Biochemist: The target is a nucleoside triphosphate hydrolase from Sphingomonadaceae, with this sequence: MTGEALAPLIAIVGSDGSGKSTVGEALLAWLNESRRTELHHLGKQTGNIGRAIARWPIVGQRLDKTIVRKSGGARDPKGPGAFTALVIYLFSMRRVRRFKRMLADRRRGITILADRFPQTAVPGPMDGLGLAKARSSGFQGMLARRERRHYEWMEAYRPTLVIRLNVDLATALARKPDHRPSSLKTKIEDVPRLTFDGAPIVDLDSTRPLEEVIADAKAAILRVLNP

The starting nanobody, numbered sequentially along its chain, is: QVQLVESGGGLVQTGDSLRLSCAASGRTNNVLAMGWFRQAPGKERELVAAINLINDRTYYADFAKGRFTISRDNAKNMLYLRMSSLKPEDTAVYYCAASKRSSPSYTEAQFNYWGQGTQVTVSS

This is the structural model for those sequences.
């Protein structure tokens, strides 16, 4: 498996407001001038959450959500409850499925531009383990262990290059004024801590004009793809 | 895997100049920054200079500014440190280091590959 020649994988990572979509669109068009390149979204796809929830095997248990709300007056100090853990796990399994589709394209010689990439260094919203705080025993513990094994497997296909877009909170809020400042701050602080199993990382300051950011991203891509 | 081999160290006198060389081999296209560190006896290893291989931006420790110049030859996979106006306090083992990460600041922890070092001794 790992001895197989896989097409290059370029991952773009950064918080909301870092210019990922603009940089990604430019890089995709540019790469396709010289090699077949496809964009793969490896994050939790927010645009499909409603449809993903509707297809989950627990959709018919919306009445159970009502019952849990009524009984939730007692706080649960033990991390996510069983239902929440299952929902988180199913989102992770959707990510694994998309990752497998991406790998199939790599095996066909298709260069991948990935929007986000799974990682295990920092739990939480920057594509890390969703069940890191789950209890170690019982159903939730089993789901957490299975999620970790999947994430370790995905991360082992480390990117050829990670393009890391760094932004400050003020710029991110100016670009995404409808986002919560505390949530953006957490993501911005987490981004520098991502390691991607030691993949090469180019750090770019996305507060600069995006034309300059794109030029630097292209230079980094050319360097790693031209041995 | 990247291998780094330093050369050009030796014994010189105060005020002399010296050029250190570092040959990089292996999978060097994954290297996005290179630098020189030094470690004097009884001291911690410290950055001397670094260069971003994407945009050639250079970075110098305060003691090196104006006296030392980092440069590279990408075609030969060579990194250089030209040291001038050498002082006895520049006596140290000088290490070539390479990073798979380009960064606006450089710490020892960011460097993935290290050479064995070359001794520079500056006598009075």
């Amino acid at each position: 498996m790992t001895g197989e020649a896989l097409a290059p994988l370029i991952a773009i990572v950064g918080s909301d407001g870092s210019g990922k979509s603009t940089v990604g669109e430019a890089l995709l068009a540019w790469l396709n001038e010289s090699r077949r390149t496809e964009l793969h979204h490896l994050g939790k796809q927010t645009g499909n959450i409603g449809r993903a929830i509707a297809r989950w095997p627990i959709v018919g248990q919306r009445l159970d959500k009502t019952i849990v709300r009524k009984s939730g007056g007692a706080r649960d100090p033990k991390g996510p409850g069983a239902f929440t853990a299952l929902v988180i796990y199913l989102f992770s399994m959707r990510r694994v499925r998309r990752f497998k589709r991406m790998l199939a394209d790599r095996r066909r010689g298709i260069t991948i531009l990935a929007d986000r990439f799974p990682q295990t260094a920092v739990p939480g919203p920057m594509d890390g383990l969703g069940l890191a705080k789950a209890r170690s025993s019982g159903f939730q513990g089993m789901l957490a262990r299975r999620e970790r094994r999947h994430y370790e497997w995905m991360e082992a296909y480390r990117p050829t290059l990670v393009i890391r877009l760094n932004v400050d909170l003020a710029t991110a809020l100016a670009r995404k004024p409808d986002h919560r400042p505390s949530s953006l701050k957490t993501k911005i602080e987490d981004v520098p801590r991502l390691t991607f199993d030691g993949a090469p990382i180019v750090d770019l300051d996305s507060t600069r004009p995006l034309e300059e950011v794109i030029a630097d991203a292209k230079a980094a891509i050319l360097r790693v793809l031209n041995p | 895997q990247v291998q780094l081999v330093e050369s050009g160290g030796g014994l010189v006198q105060t005020g002399d100049s010296l050029r250190l060389s570092c040959a990089a081999s292996g999978r060097t296209n994954n290297v996005l920054a290179m630098g020189w560190f030094r470690q004097a006896p009884g001291k911690e290893r410290e950055l001397v200079a670094a260069i971003n291989l994407i945009n050639d931006r250079t970075y110098y420790a305060d003691f090196a500014k104006g006296r030392f110049t980092i440069s590279r030859d990408n075609a030969k996979n060579m990194l250089y440190l030209r040291m001038s106006s050498l002082k006895p306090e520049d006596t140290a083992v000088y290490y070539c280091a390479a990073s798979k990460r380009s960064s606006p600041s450089y710490t020892e922890a960011q460097f993935n590959y290290w050479g064995q070092g070359t001794q520079v001794t500056v006598s009075s």

Structural biologist: Every structure and every effect on binding we discuss comes from computation rather than experiment.

Biochemist: The first trial is L53W, in CDR2. How does it fare?

Structural biologist: It is computed to be strongly unfavorable. The binder's Leu53 rests against the target's Arg223, and tryptophan does too. The large indole may be hard to accommodate, but the contacts don't explain the drop. The starting design remains the incumbent, our best so far.

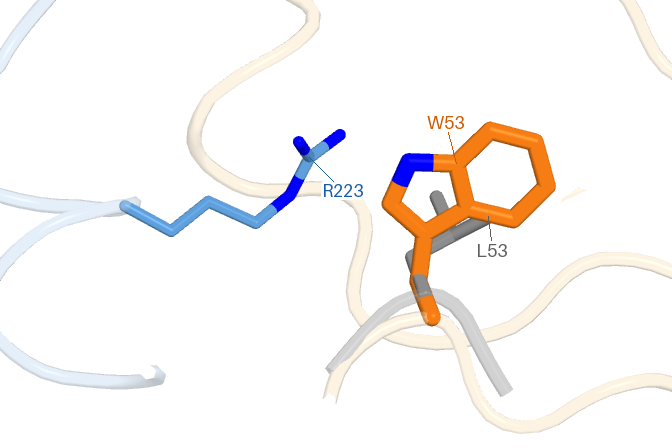
L53W beside the target's Arg223, with the old side chain in gray, the new one in orange and target residues in blue. Here and below, any dashes link polar atoms that lie close in one sampled model; the text goes by what most predictions agree on, which may be fewer bonds.

Biochemist: What about L53F at the same position?

Structural biologist: That swap is computed to be about neutral, so leucine stays. Phenylalanine keeps the contact with the target's Arg223, while the binder's Ile54 trades Ala219 for Asp216 along the target's helix. The smaller ring seems tolerated without adding anything.

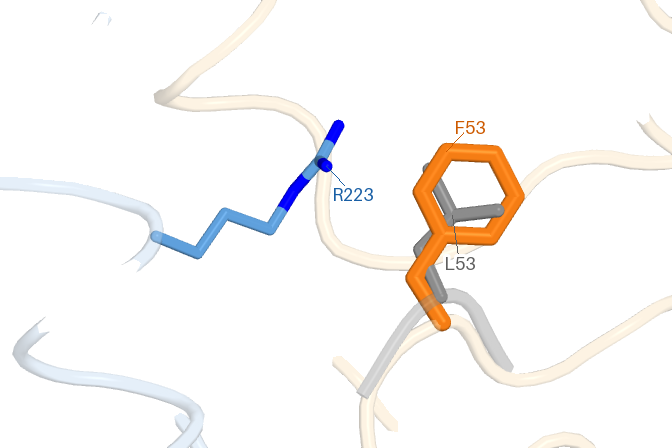
L53F next to Arg223 of the target.

Biochemist: What does S102A do in CDR3?

Structural biologist: It is computed to be favorable and joins the incumbent. The binder's Ser102 lies along a target strand, pairing backbones with Ile201, touching Val202 and hydrogen bonding to the backbone of Asp203. Alanine keeps the Ile201 and Val202 contacts and bonds to Asp203 backbone to backbone. Removing the hydroxyl may let the loop pair more regularly with the strand.

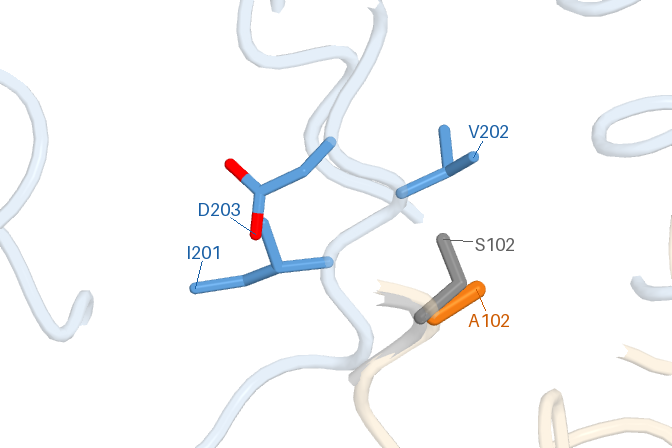
S102A with the target's Ile201, Val202 and Asp203.

Biochemist: And S103R, one residue along?

Structural biologist: Against the new incumbent, it is computed to be very unfavorable. The binder's Ser103 only grazes the target's Asp203. Arginine could in principle pair with that acid, but finds no lasting partner. The nanobody shifts, and its Lys100 and Ala102 lose their packing against the target's Pro200 and Val202, respectively.

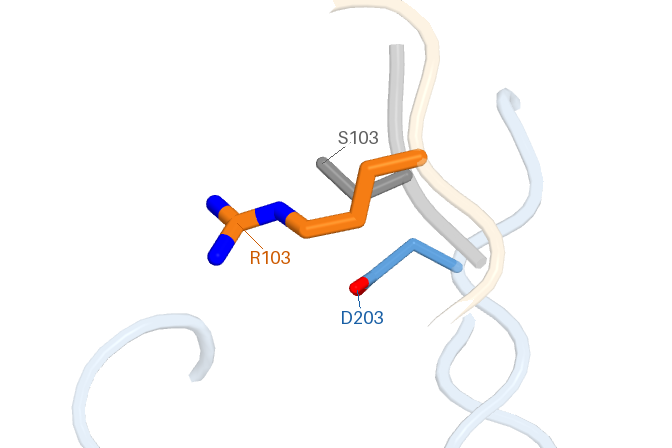
S103R near the target's Asp203.

Biochemist: How does N29S, in CDR1, turn out?

Structural biologist: It is computed to be unfavorable by a wide margin. The binder's Asn29 hydrogen bonds to the backbone of the target's Val224 and leans on Pro227. Serine keeps only the proline contact, perhaps being too short for the bond. The binder's Ile54 also moves from the target's Arg223 to Val202, which Ala102 in CDR3 no longer touches.

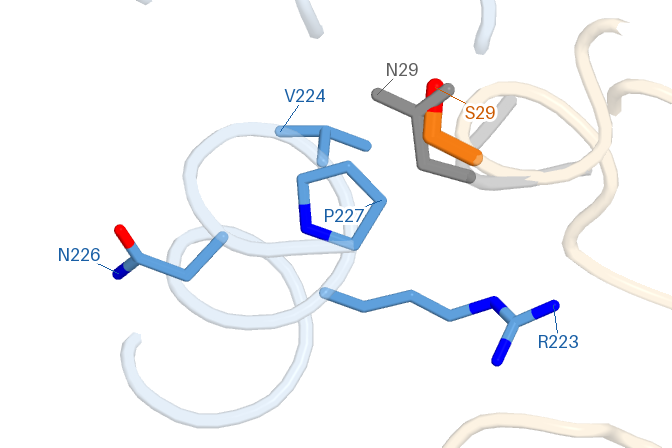
N29S among the target's Arg223, Val224, Asn226 and Pro227.

Biochemist: What happens with L32R, also in CDR1?

Structural biologist: This swap is computed to be strongly unfavorable. The binder's Leu32 covers the target's Pro200 and Val202, whereas the arginine variant cannot be placed reliably. Its contacts are therefore unknown, though burying a charge against that nonpolar patch is probably costly.

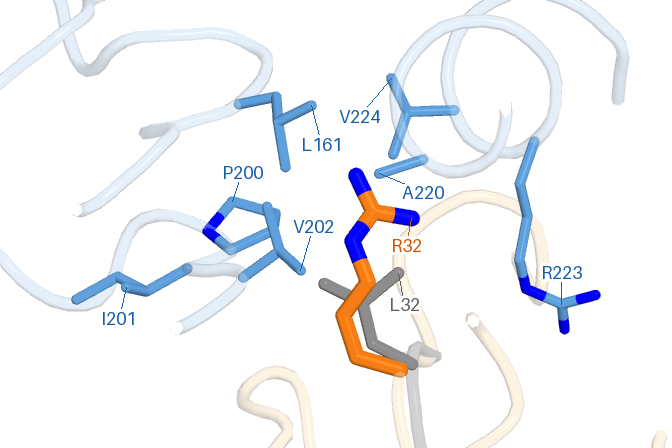
L32R laid onto the earlier design's pose, with target residues including Leu161, Pro200, Val202 and Arg223.

Biochemist: And N55K, in CDR2?

Structural biologist: That too is computed to be very unfavorable. The binder's Asn55 just brushes the target's Asp216. Lysine might seem a natural partner for the acid, yet no dependable binding arrangement emerges. So slight an original contact doesn't explain the loss.

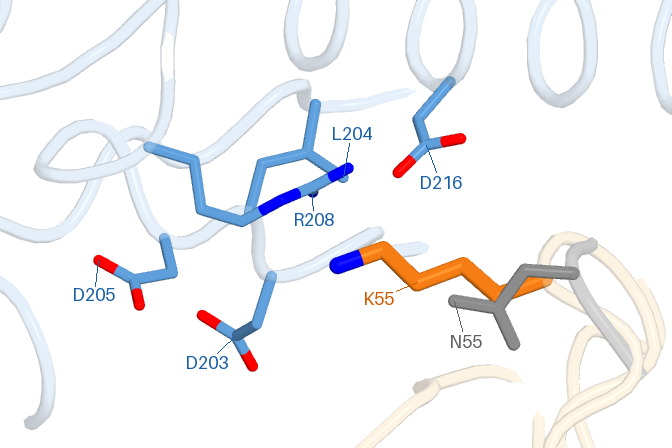
N55K overlaid on the earlier design's pose, near target residues including Asp203, Asp205, Arg208 and Asp216.

Biochemist: Back in CDR1, what is the result for N29T?

Structural biologist: Threonine is computed to be unfavorable, though less severely than serine. It stays against the target's Pro227 but lacks asparagine's bond to Val224. The binder's Thr28 also loses its backbone hydrogen bond to the target's Arg223, its Ile54 leaves that arginine for Val202, and its Lys100 comes off Pro200. A hydroxyl appears to be a poor substitute for the amide.

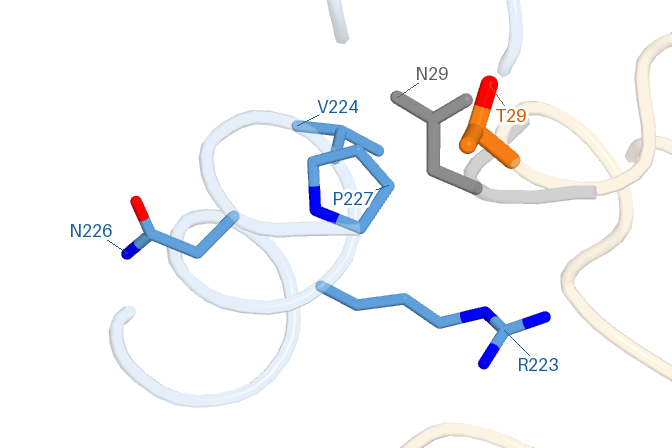
N29T with Arg223, Val224, Asn226 and Pro227 of the target.

Biochemist: And N29Y?

Structural biologist: Tyrosine is computed to be strongly unfavorable. Again the target's Pro227 stays in contact while the bond to Val224 disappears, as does the bond from the binder's Thr28 to Arg223. Small and large replacements all lose the Val224 bond, which suggests that asparagine's particular reach and geometry matter.

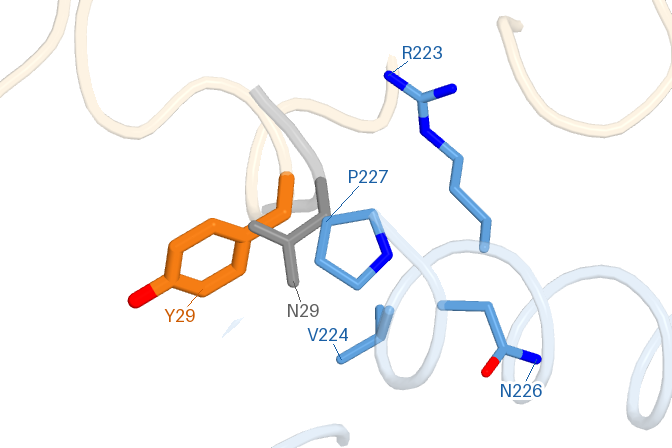
N29Y beside the target's Arg223, Val224, Asn226 and Pro227.

Biochemist: What does A102H do in CDR3?

Structural biologist: It is computed to be highly unfavorable. Alanine sits close against the target's strand from Ile201 to Asp203, and with histidine the nanobody's placement becomes uncertain. My inference is that backbone pairing leaves room for alanine or serine, but not for an imidazole ring.

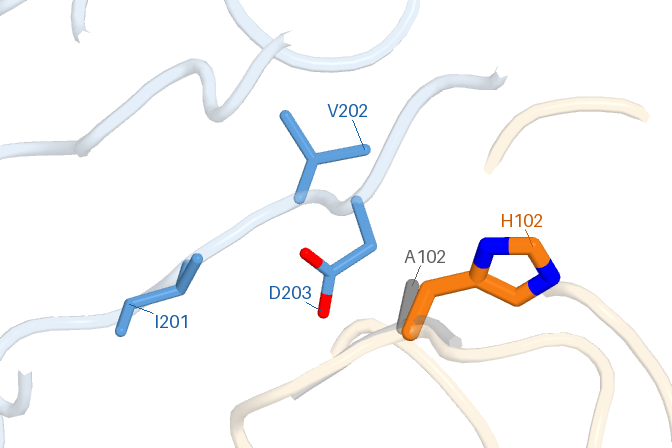
A102H with the target's Ile201, Val202 and Asp203.

Biochemist: How about S103P, next door?

Structural biologist: Proline is computed to be very unfavorable. Like serine, it only skims the target's Asp203, but the binder's Ala102 stops packing against the target's Val202. Proline restricts the backbone, so it may distort the neighboring stretch that lies along the strand.

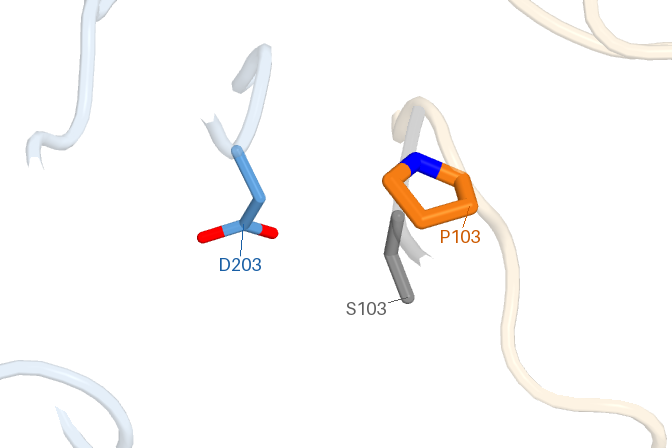
S103P next to Asp203 of the target.

Biochemist: What comes of L32F in CDR1?

Structural biologist: It is computed to be unfavorable, and by a lot. Phenylalanine retains leucine's contacts with the target's Pro200 and Val202 and also reaches Leu161, Ala220, Arg223 and Val224. Meanwhile the binder's Ile54 exchanges Arg223 for Asp216. The ring may crowd the site, since touching more of the target need not mean fitting it better.

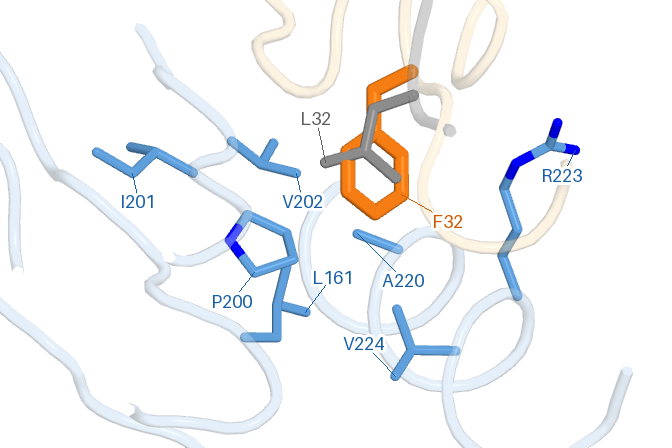
L32F among target residues including Leu161, Pro200, Val202, Ala220, Arg223 and Val224.

Biochemist: How does L53F fare now that the incumbent carries Ala102?

Structural biologist: Once more it is computed to be essentially neutral, and it is not kept. Either side chain lies against the target's Arg223. The binder's Leu32 gains contact with that arginine while its Ile54 leaves it for Asp216, a rearrangement with no evident net benefit.

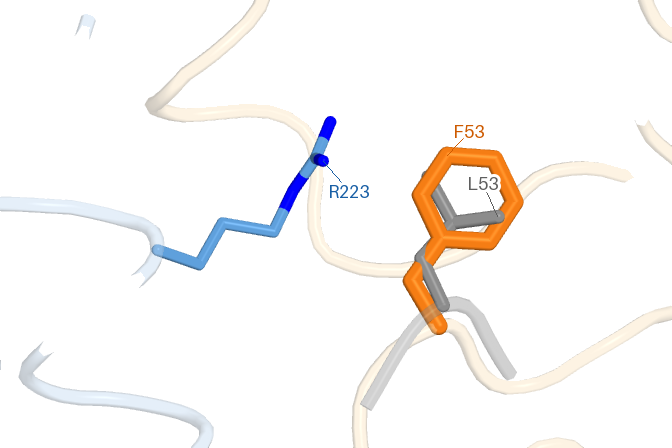
L53F beside the target's Arg223.

Biochemist: What about N30I, in CDR1?

Structural biologist: This swap is computed to be favorable, and the incumbent now carries it alongside S102A. Both asparagine and isoleucine rest on the target's Pro200, so no new partner accounts for the gain. A hydrocarbon side chain probably suits proline's nonpolar ring better than an amide does.

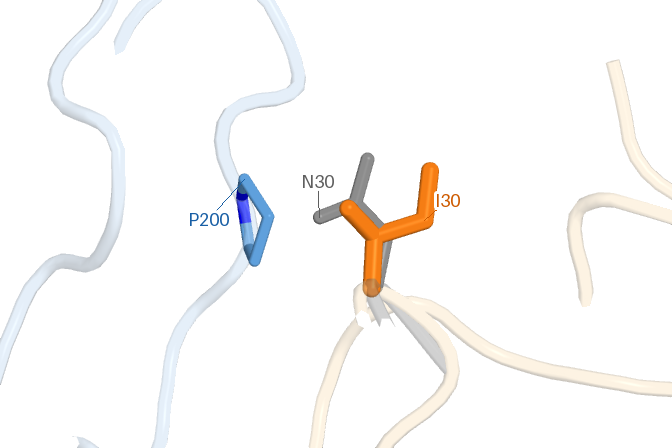
N30I with Pro200 of the target.

Biochemist: And A33G, in the same loop?

Structural biologist: Glycine is computed to be favorable and is carried forward too. Neither residue makes a lasting contact with the target, so the effect looks indirect. The binder's Leu32 switches from the target's Val202 to Arg223, and its Ile54 releases that arginine. Losing the methyl group may let the loop settle differently, though the contacts don't establish why that helps.

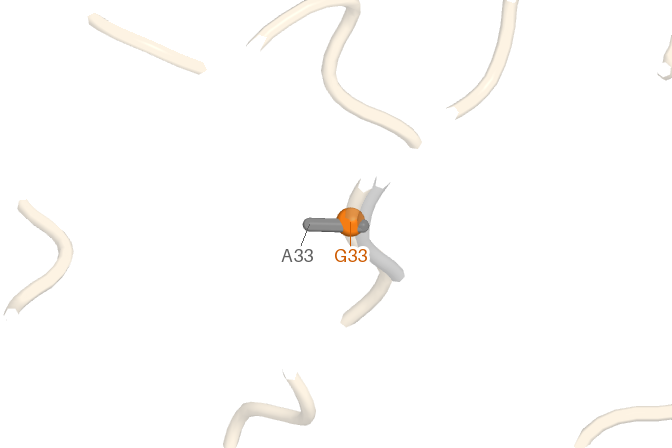
A33G, with no target residue close enough to be drawn.

Biochemist: What does S103E do in CDR3?

Structural biologist: It is computed to be strongly unfavorable. Where serine hardly meets the target, glutamate forms a salt bridge with the target's Arg164 but also presses against its negatively charged Asp203. The binder's Ile54 loses contact with Ala219 as well. Repulsion may contribute, but arginine and proline also fare badly here, so the loop may simply need a small, adaptable residue.

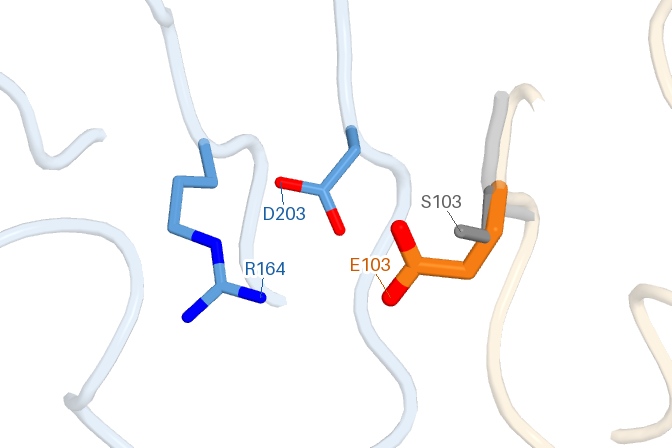
S103E with the target's Arg164 and Asp203.

Biochemist: And L32E, in CDR1?

Structural biologist: Glutamate is computed to be very unfavorable. The incumbent's Leu32 lies against the target's Pro200 and Arg223, and the variant has no trustworthy placement, despite the chance of pairing with that arginine. With both charges and an aromatic ring disfavored, this site seems to call for a moderately sized aliphatic side chain.

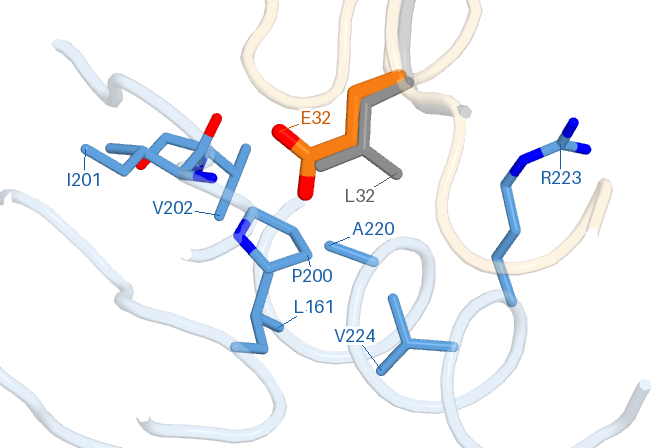
L32E laid onto the earlier design's pose, with target residues including Leu161, Pro200, Val202 and Arg223.

Biochemist: Which design is best overall?

Structural biologist: The one combining N30I, A33G and S102A. It is computed to be strongly favorable relative to the start, and its interface is predicted with confidence. Its sequence is: QVQLVESGGGLVQTGDSLRLSCAASGRTNIVLGMGWFRQAPGKERELVAAINLINDRTYYADFAKGRFTISRDNAKNMLYLRMSSLKPEDTAVYYCAASKRASPSYTEAQFNYWGQGTQVTVSS

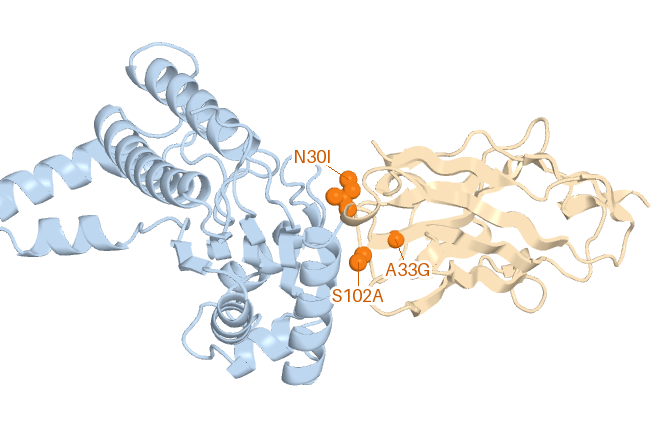
The whole final complex, with the target in pale blue, the binder in pale orange and the side chains that differ from the start as orange spheres.

Biochemist: So what does this target want from a binder?

Structural biologist: The predictions favor backbone pairing along its strand, with compact nonpolar packing alongside. In CDR3, Lys100 and Ala102 pair with the target's Ile201, and Ala102 also with Asp203, to which the binder's Arg101 adds a salt bridge. Small side chains do best there, with alanine at 102 and serine at 103.

On the target's Pro200, they favor the binder's aliphatic Ile30 and Leu32, with glycine following at 33. The binder's Ile54 covers the target's Val202 and the helix face at Asp216, Ala219 and Ala220. Hydrogen bonds complete the modelled interface: the binder's Asn29 reaches the backbone of the target's Val224, while its Asn74 and the backbones of Thr28 and Val31 hold the target's Arg223.

The predictions argue against replacing the binder's Asn29, putting a charge or an aromatic ring at 32, adding bulk at 102, or using tryptophan at 53 or proline at 103. They also disfavor the charges tried at 55 and 103, even with an opposite charge nearby on the target.